# Antibody Fv design against an OmpR/PhoB-type domain-containing protein

The target is a bacterial OmpR/PhoB-type domain-containing protein.

Target sequence: MAQRGEYVGKLIVLSLDESEKIIYDKIMKIVGESDICVDKTLLKEQEPMRIGELYIQSEQHKVLKRDQEVRLTNIEFRILYVLALHQGSILSKEQIYNFVWNGEYLRDDSNITSHIRRLRKKIEDDPSRPEYIQTVRGVGYRMNMVKKE

Starting Fv, numbered sequentially along each chain: VH: DVQLQESGPSLVKPSQTLSLTCSVTGDSISLYDWSWIRKFPGNRLEYMGYVWLIGLTYYNPSLKSRISITRDTSKNQYYLDLNSVTTEDTATYYCANGGLDYWGQGTLVTVSA VL: DIVLTQSPATLSVTPGNSVSLSCRASQSVDNYLHWYQQKSHESPRLLIKAASTRASGIPSRFSGSGSGTDFTLSINSVETEDFGMYFCQQSYTSPYTFGGGTKLEIK

Backbone model:
Amino acid sequence: MAQRGEYVGKLIVLSLDESEKIIYDKIMKIVGESDICVDKTLLKEQEPMRIGELYIQSEQHKVLKRDQEVRLTNIEFRILYVLALHQGSILSKEQIYNFVWNGEYLRDDSNITSHIRRLRKKIEDDPSRPEYIQTVRGVGYRMNMVKKE
Amino acid sequence: DVQLQESGPSLVKPSQTLSLTCSVTGDSISLYDWSWIRKFPGNRLEYMGYVWLIGLTYYNPSLKSRISITRDTSKNQYYLDLNSVTTEDTATYYCANGGLDYWGQGTLVTVSA
Amino acid sequence: DIVLTQSPATLSVTPGNSVSLSCRASQSVDNYLHWYQQKSHESPRLLIKAASTRASGIPSRFSGSGSGTDFTLSINSVETEDFGMYFCQQSYTSPYTFGGGTKLEIK
């Protein structure tokens, strides 16, 4: 029965990637022409994310599953985070590569499929029937819209 | 072709905030990751943290309560703020890209009363 | 954190001879192990990435080997310009960590 108050004003939250820079620039121009005080730190997603039983601690680059730490490599974490940030949207292998390796000097000889396989072994209850990271054949990968309490 | 240059004070008093700027030329900072590294007297290197091209930051747990890395894409600069410094923060500070294959020249920052 | 242990701490060599520098990780880092050179008053310079791949512009006398926990940087026919500090660094997990360094000095 505990009821939190609703916001009286409006909150707009957009998750834009680099390919959507034009949209970002237009929004920031409109906001800049107003009296709205803009805090650039609000444009960073620093809050932990919860997807089903996964708790992604963005600042620490840590992931918990059912309150137990899942140890990920830096690459695995970045893949998980990018998919989680775009939950419900399909990211192509090229998009994932550009997000994950663009600032990483180490190129892995294996493809993204190998990293996804290792990531699934760590976060899926059954990697052969993934609940979180789904393959969309011929297109890419998607973080499922499954939301658990 | 990418060049990095650190700037900021060379002397900071204990308890103050150390603030450094990395100016990047040759490419847009919004397309890559950018790091801060420091080297203590005695040649010990410490990775301090980075800002990912999507804007998410990572901080070494040894520094997380004191460190902030931010960027300003319109100036093509990124920044280090280290709060509540002590003499143990005396080091040469480097900016670098995420792959650590392009480094600035380094700037010595001394923390002294 | 992954601890990288470099040995020896100091290595004295006559120019023209060959040397090997060791880096041992406290747990597997696969091939996410990189080597840097730092001369006095200079920034670190990437020599070897991913255990064995020479960075752009690095002379062929430098080579790297190893995987998992044991890594070696080899310098064939050391030249006078090669003296300085050598560091290994892992990028397998955050935080990235560096080894304590090996000083290569003239004998």

Every structure and binding effect described here is a computational prediction, not a measurement.

## Heavy-chain CDR-H1 and CDR-H2

The first round tries heavy-chain D33->I on the starting design, which serves as the reference until a variant outperforms it. The variant is much less likely to bind, by the model. D33, in CDR-H1, forms a salt bridge with R78 on a target helix. Isoleucine cannot pair with that charge, which probably explains why no reliable pose emerges. The edit is dropped.

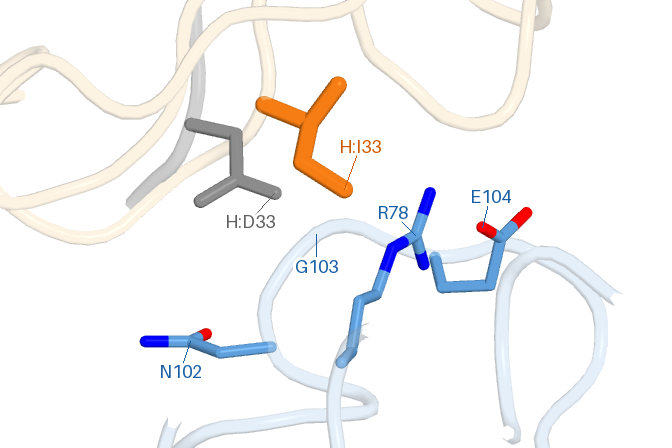
Heavy-chain D33->I near target R78 and N102, with the old side chain in gray, the new one in orange and target residues in blue. These views use one predicted model apiece and draw its polar contacts as dashes; the text counts only contacts that most of the models share.

Heavy-chain T57->H and light-chain K49->L come next, and the pair is predicted to bind more weakly. In CDR-H2, T57 hydrogen-bonds to target Q46; histidine bonds to it through the backbone and packs against it. Light-chain framework position 49 rests on target Y105 as either lysine or leucine. Heavy-chain I54 and L56 lose their packing on target Y81 and S58, respectively. A loosened CDR-H2 may be the cost, though neither edit can be singled out, and neither is kept.

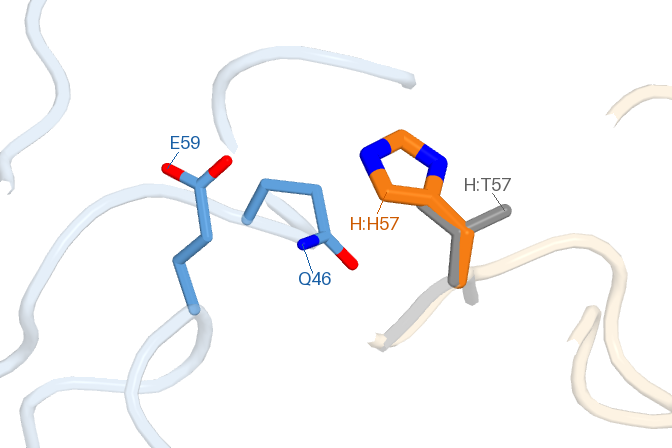
Heavy-chain T57->H beside target Q46 and E59, with the old binder laid onto the new pose.

## The light-chain loops

With light-chain Y32->D, the design is less likely to bind, by the model. This CDR-L1 tyrosine hydrogen-bonds to target D108, whereas aspartate finds no lasting partner, plausibly because it is shorter and shares the charge of D108. The pose moves, and heavy-chain L31 loses its backbone bond to target N102 while heavy-chain L56 picks up target E45. Tyrosine stays.

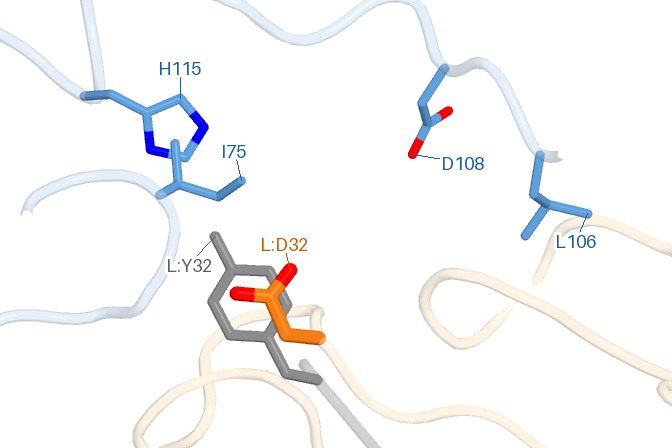
Light-chain Y32->D with target I75, L106, D108 and H115.

The next round combines light-chain S91->R and Y92->M in CDR-L3, and the predicted binding is weaker. S91 only grazes target N74, Y105 and L106, and arginine merely brushes Y105. Methionine preserves both the packing of Y92 on target T73 and its backbone bond with N74. The pose shifts, but the contacts do not explain the decline. The reference is unchanged.

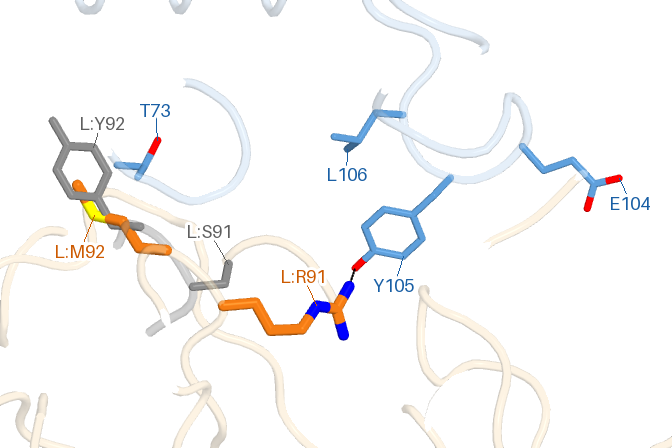
Light-chain Y92->M and S91->R near target T73, E104, Y105 and L106.

Light-chain S94->N, also in CDR-L3, gives a design predicted to bind more tightly. Both side chains hydrogen-bond to target N74. In the adjusted pose, heavy-chain W52 gains packing on target F99 and light-chain Y32 bonds to target H115. The longer amide may keep its partner while letting the Fv settle more favorably. This variant becomes the reference.

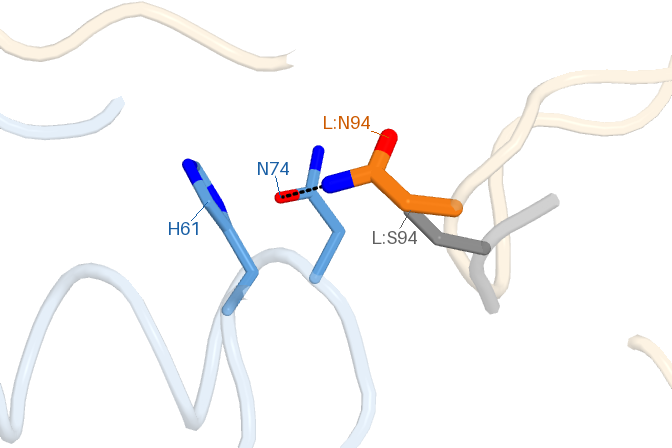
Light-chain S94->N beside target H61 and N74.

## The surface around target H61, R78 and Y81

Heavy-chain L56->F together with heavy-chain G99->D makes the design far less likely to bind, by the model. L56, in CDR-H2, nestles against target Q46, S58, H61 and Y81, while G99, in CDR-H3, hardly reaches target Y105. The variant has no dependable pose. A rigid ring may crowd the leucine's site, or aspartate may strain a loop that suits glycine. Both edits are discarded.

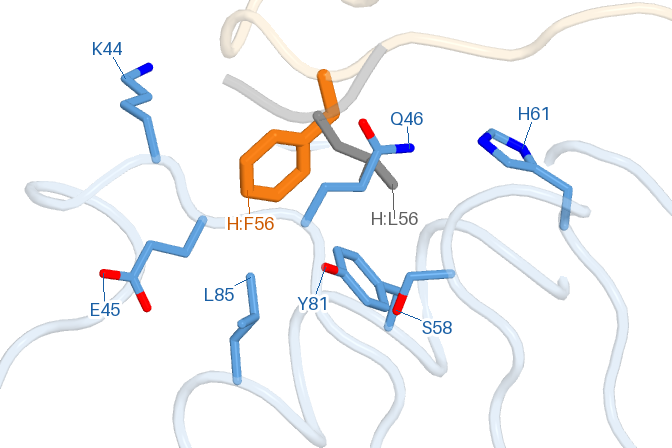
Heavy-chain L56->F among target Q46, S58, H61 and Y81.

Pairing heavy-chain Y50->R with light-chain S91->G also leaves a design predicted to bind much more weakly. Y50, in CDR-H2, both packs against and hydrogen-bonds to target H61 and R78; S91 makes only glancing contact with target N74. The model cannot place this variant with confidence. A positive charge facing R78 is a plausible cause, although the glycine may contribute. The reference stands.

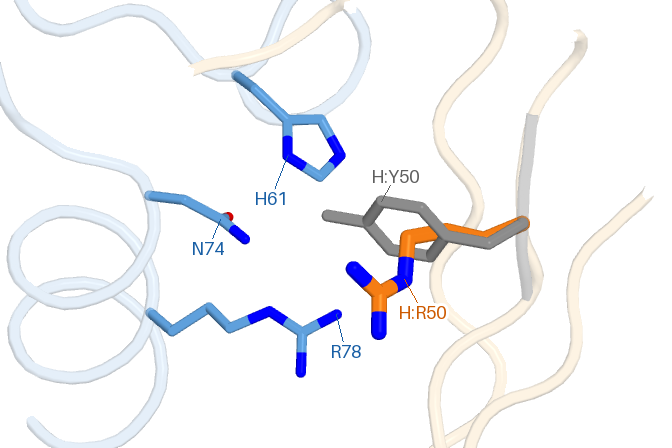
Heavy-chain Y50->R near target H61, N74 and R78, with the variant laid onto the earlier design's pose.

After heavy-chain Y32->F and Y58->G, binding is much less likely, by the model. Y32, in CDR-H1, lies against target N102 and Y105, but phenylalanine only skims N102. In CDR-H2, glycine gives up nearly all the packing of Y58 on target H61. As the pose shifts, heavy-chain W52 leaves target V82, heavy-chain L56 leaves H61, and light-chain N94 trades its bond to target N74 for packing on H61. New contacts from heavy-chain D33 to N102 apparently do not compensate, and the pair is set aside.

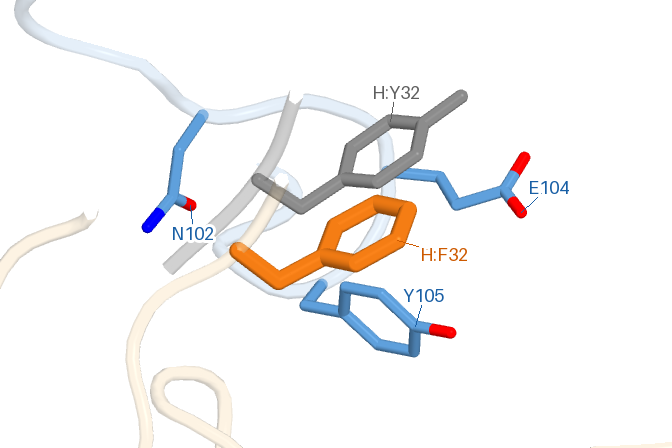
Heavy-chain Y32->F beside target N102, E104 and Y105.

Heavy-chain D33->W with heavy-chain D101->Y is predicted to bind far more weakly. D101, in CDR-H3, has only marginal contact with target Y105, whereas replacing D33 again removes the charge partner of target R78. No credible pose results. This fits a need for an acid at position 33, though the two edits are not separated here. Neither carries forward.

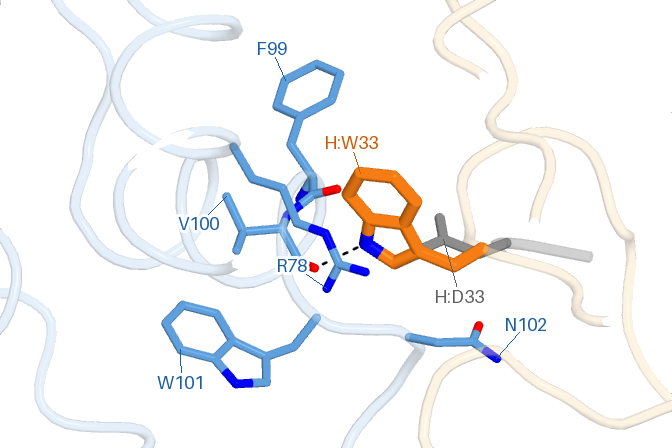
Heavy-chain D33->W near target R78, F99 and N102.

On its own, heavy-chain L56->W makes the design much less likely to bind, by the model. The leucine's fit against target Q46, S58, H61 and Y81 gives way to an uncertain pose. Taken with the phenylalanine variant, this suggests a site that accepts a medium aliphatic side chain more readily than a large ring. Leucine remains.

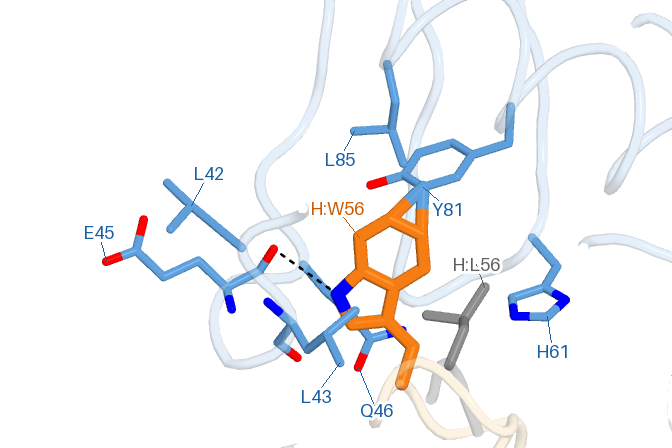
Heavy-chain L56->W among target E45, Q46, H61 and Y81.

A round with heavy-chain W52->D and light-chain Y92->W yields much weaker predicted binding. W52, in CDR-H2, spreads over target R78, Y81, V82 and F99 and hydrogen-bonds to the F99 backbone. Light-chain Y92 sits on target T73 and shares a backbone bond with N74. The variant has no convincing pose. Putting a small, charged residue on a largely hydrophobic patch is the likelier cause, but the light-chain edit is not tested alone. Both are dropped.

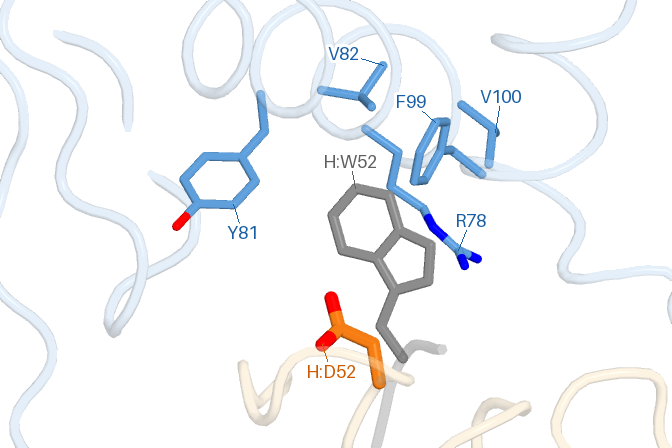
Heavy-chain W52->D facing target R78, Y81, V82, F99 and V100.

## Target loops and the edges of the site

With heavy-chain Y32->R, the design is more likely to bind, by the model. Where tyrosine packs on target N102 and Y105, arginine hydrogen-bonds to the N102 backbone and lies along G103 and Y105. Heavy-chain D27 gains a bond to target Y105 and heavy-chain D101 one to the target L106 backbone, while heavy-chain Y50 loses its bond to target H61. A long, flexible hydrogen-bond donor seems to suit this loop. The edit joins the reference.

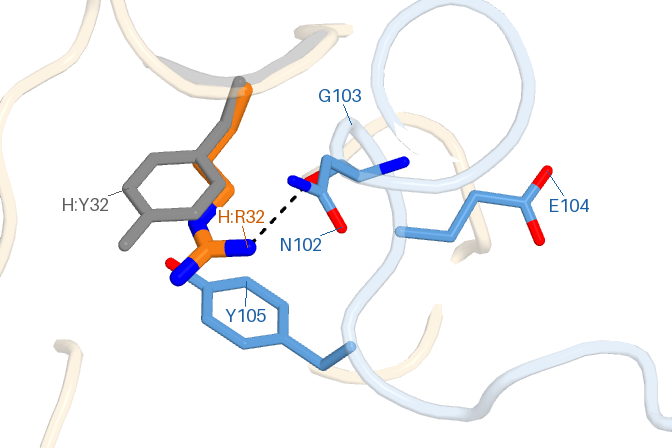
Heavy-chain Y32->R beside target N102, G103, E104 and Y105, with the old binder laid onto the new pose.

Light-chain S91->D and T93->Y, made together, are predicted to tighten binding. Position 91 stays peripheral, with aspartate just grazing target N74 and Y105. T93 scarcely meets target L72, T73 and N74, but tyrosine packs along R71, L72 and T73. The pose shifts so that heavy-chain R32 exchanges its bond to target N102 for a salt bridge with E104, which the heavy-chain G99 backbone also bonds to. Heavy-chain V2 and D27 let go of target Y105. The added packing and charge pairing may explain the gain, but neither edit can take sole credit. Both enter the reference.

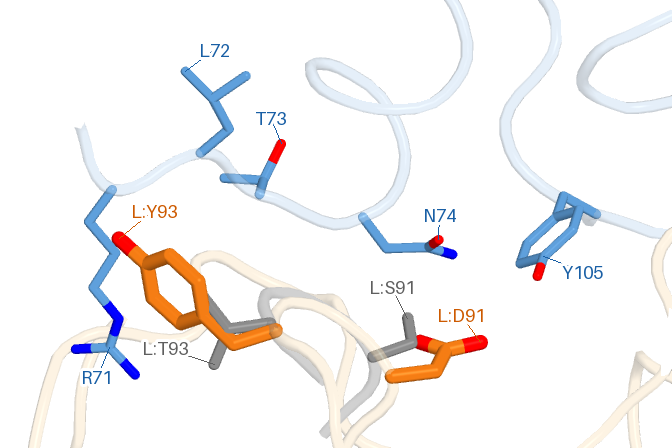
Light-chain T93->Y and S91->D with target R71, L72, T73, N74 and Y105.

Heavy-chain I54->R produces a design predicted to bind much more weakly. I54, in CDR-H2, packs on target Y81 and F99. Arginine keeps F99 and adds a salt bridge to target D39, contacts with T41, and bonds to the N98 and F99 backbones. However, it leaves Y81, the pose moves, and light-chain Y96 loses its packing on target N74. The new polar contacts probably cannot repay the lost hydrophobic fit, so isoleucine stays.

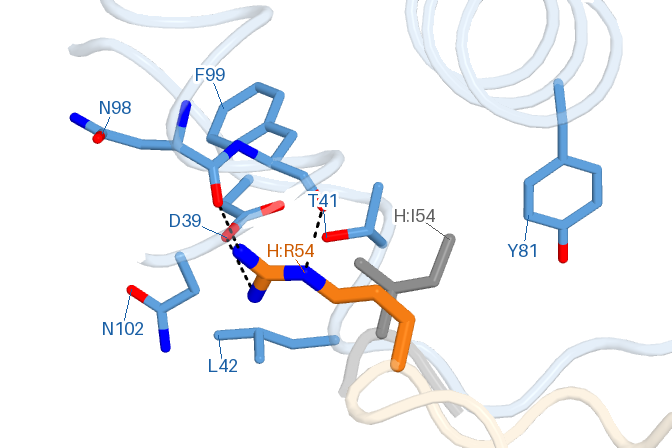
Heavy-chain I54->R near target D39, T41, Y81, N98 and F99.

## The whole interface

The best design carries heavy-chain Y32->R and light-chain S91->D, T93->Y and S94->N. It has a confidently modelled interface and is predicted to bind much more tightly than the starting Fv.

Final sequence: VH: DVQLQESGPSLVKPSQTLSLTCSVTGDSISLRDWSWIRKFPGNRLEYMGYVWLIGLTYYNPSLKSRISITRDTSKNQYYLDLNSVTTEDTATYYCANGGLDYWGQGTLVTVSA VL: DIVLTQSPATLSVTPGNSVSLSCRASQSVDNYLHWYQQKSHESPRLLIKAASTRASGIPSRFSGSGSGTDFTLSINSVETEDFGMYFCQQDYYNPYTFGGGTKLEIK

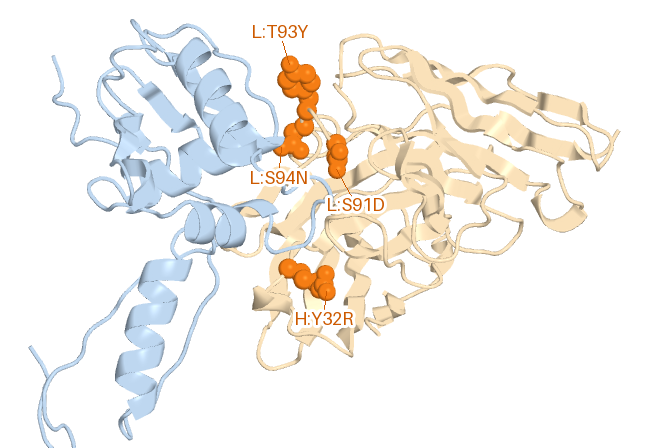
The whole final complex, with the target in pale blue, the binder in pale orange and side chains that differ from the start as orange spheres.

The predictions favor a heavy-chain core with an acid at 33 and tyrosine at 50 facing target R78, and a large aromatic at 52 covering target Y81, V82 and F99. Beside these, they favor aliphatic side chains at heavy-chain 54 and 56, and tyrosine at heavy-chain 58 against target H61. At the edges, they favor heavy-chain R32 toward the loop bearing target E104, light-chain Y32 toward target H115, and light-chain D91, Y92, Y93 and N94 around target R71 to N74. Support for heavy-chain 50, 52 and 58 and light-chain 91 to 93 comes from paired edits and is less direct.

The predictions argue against removing the charge partner of target R78, placing bulky rings at heavy-chain 56, or putting an acid at light-chain 32. They also disfavor charged replacements in the hydrophobic part of CDR-H2, even one that forms new polar contacts.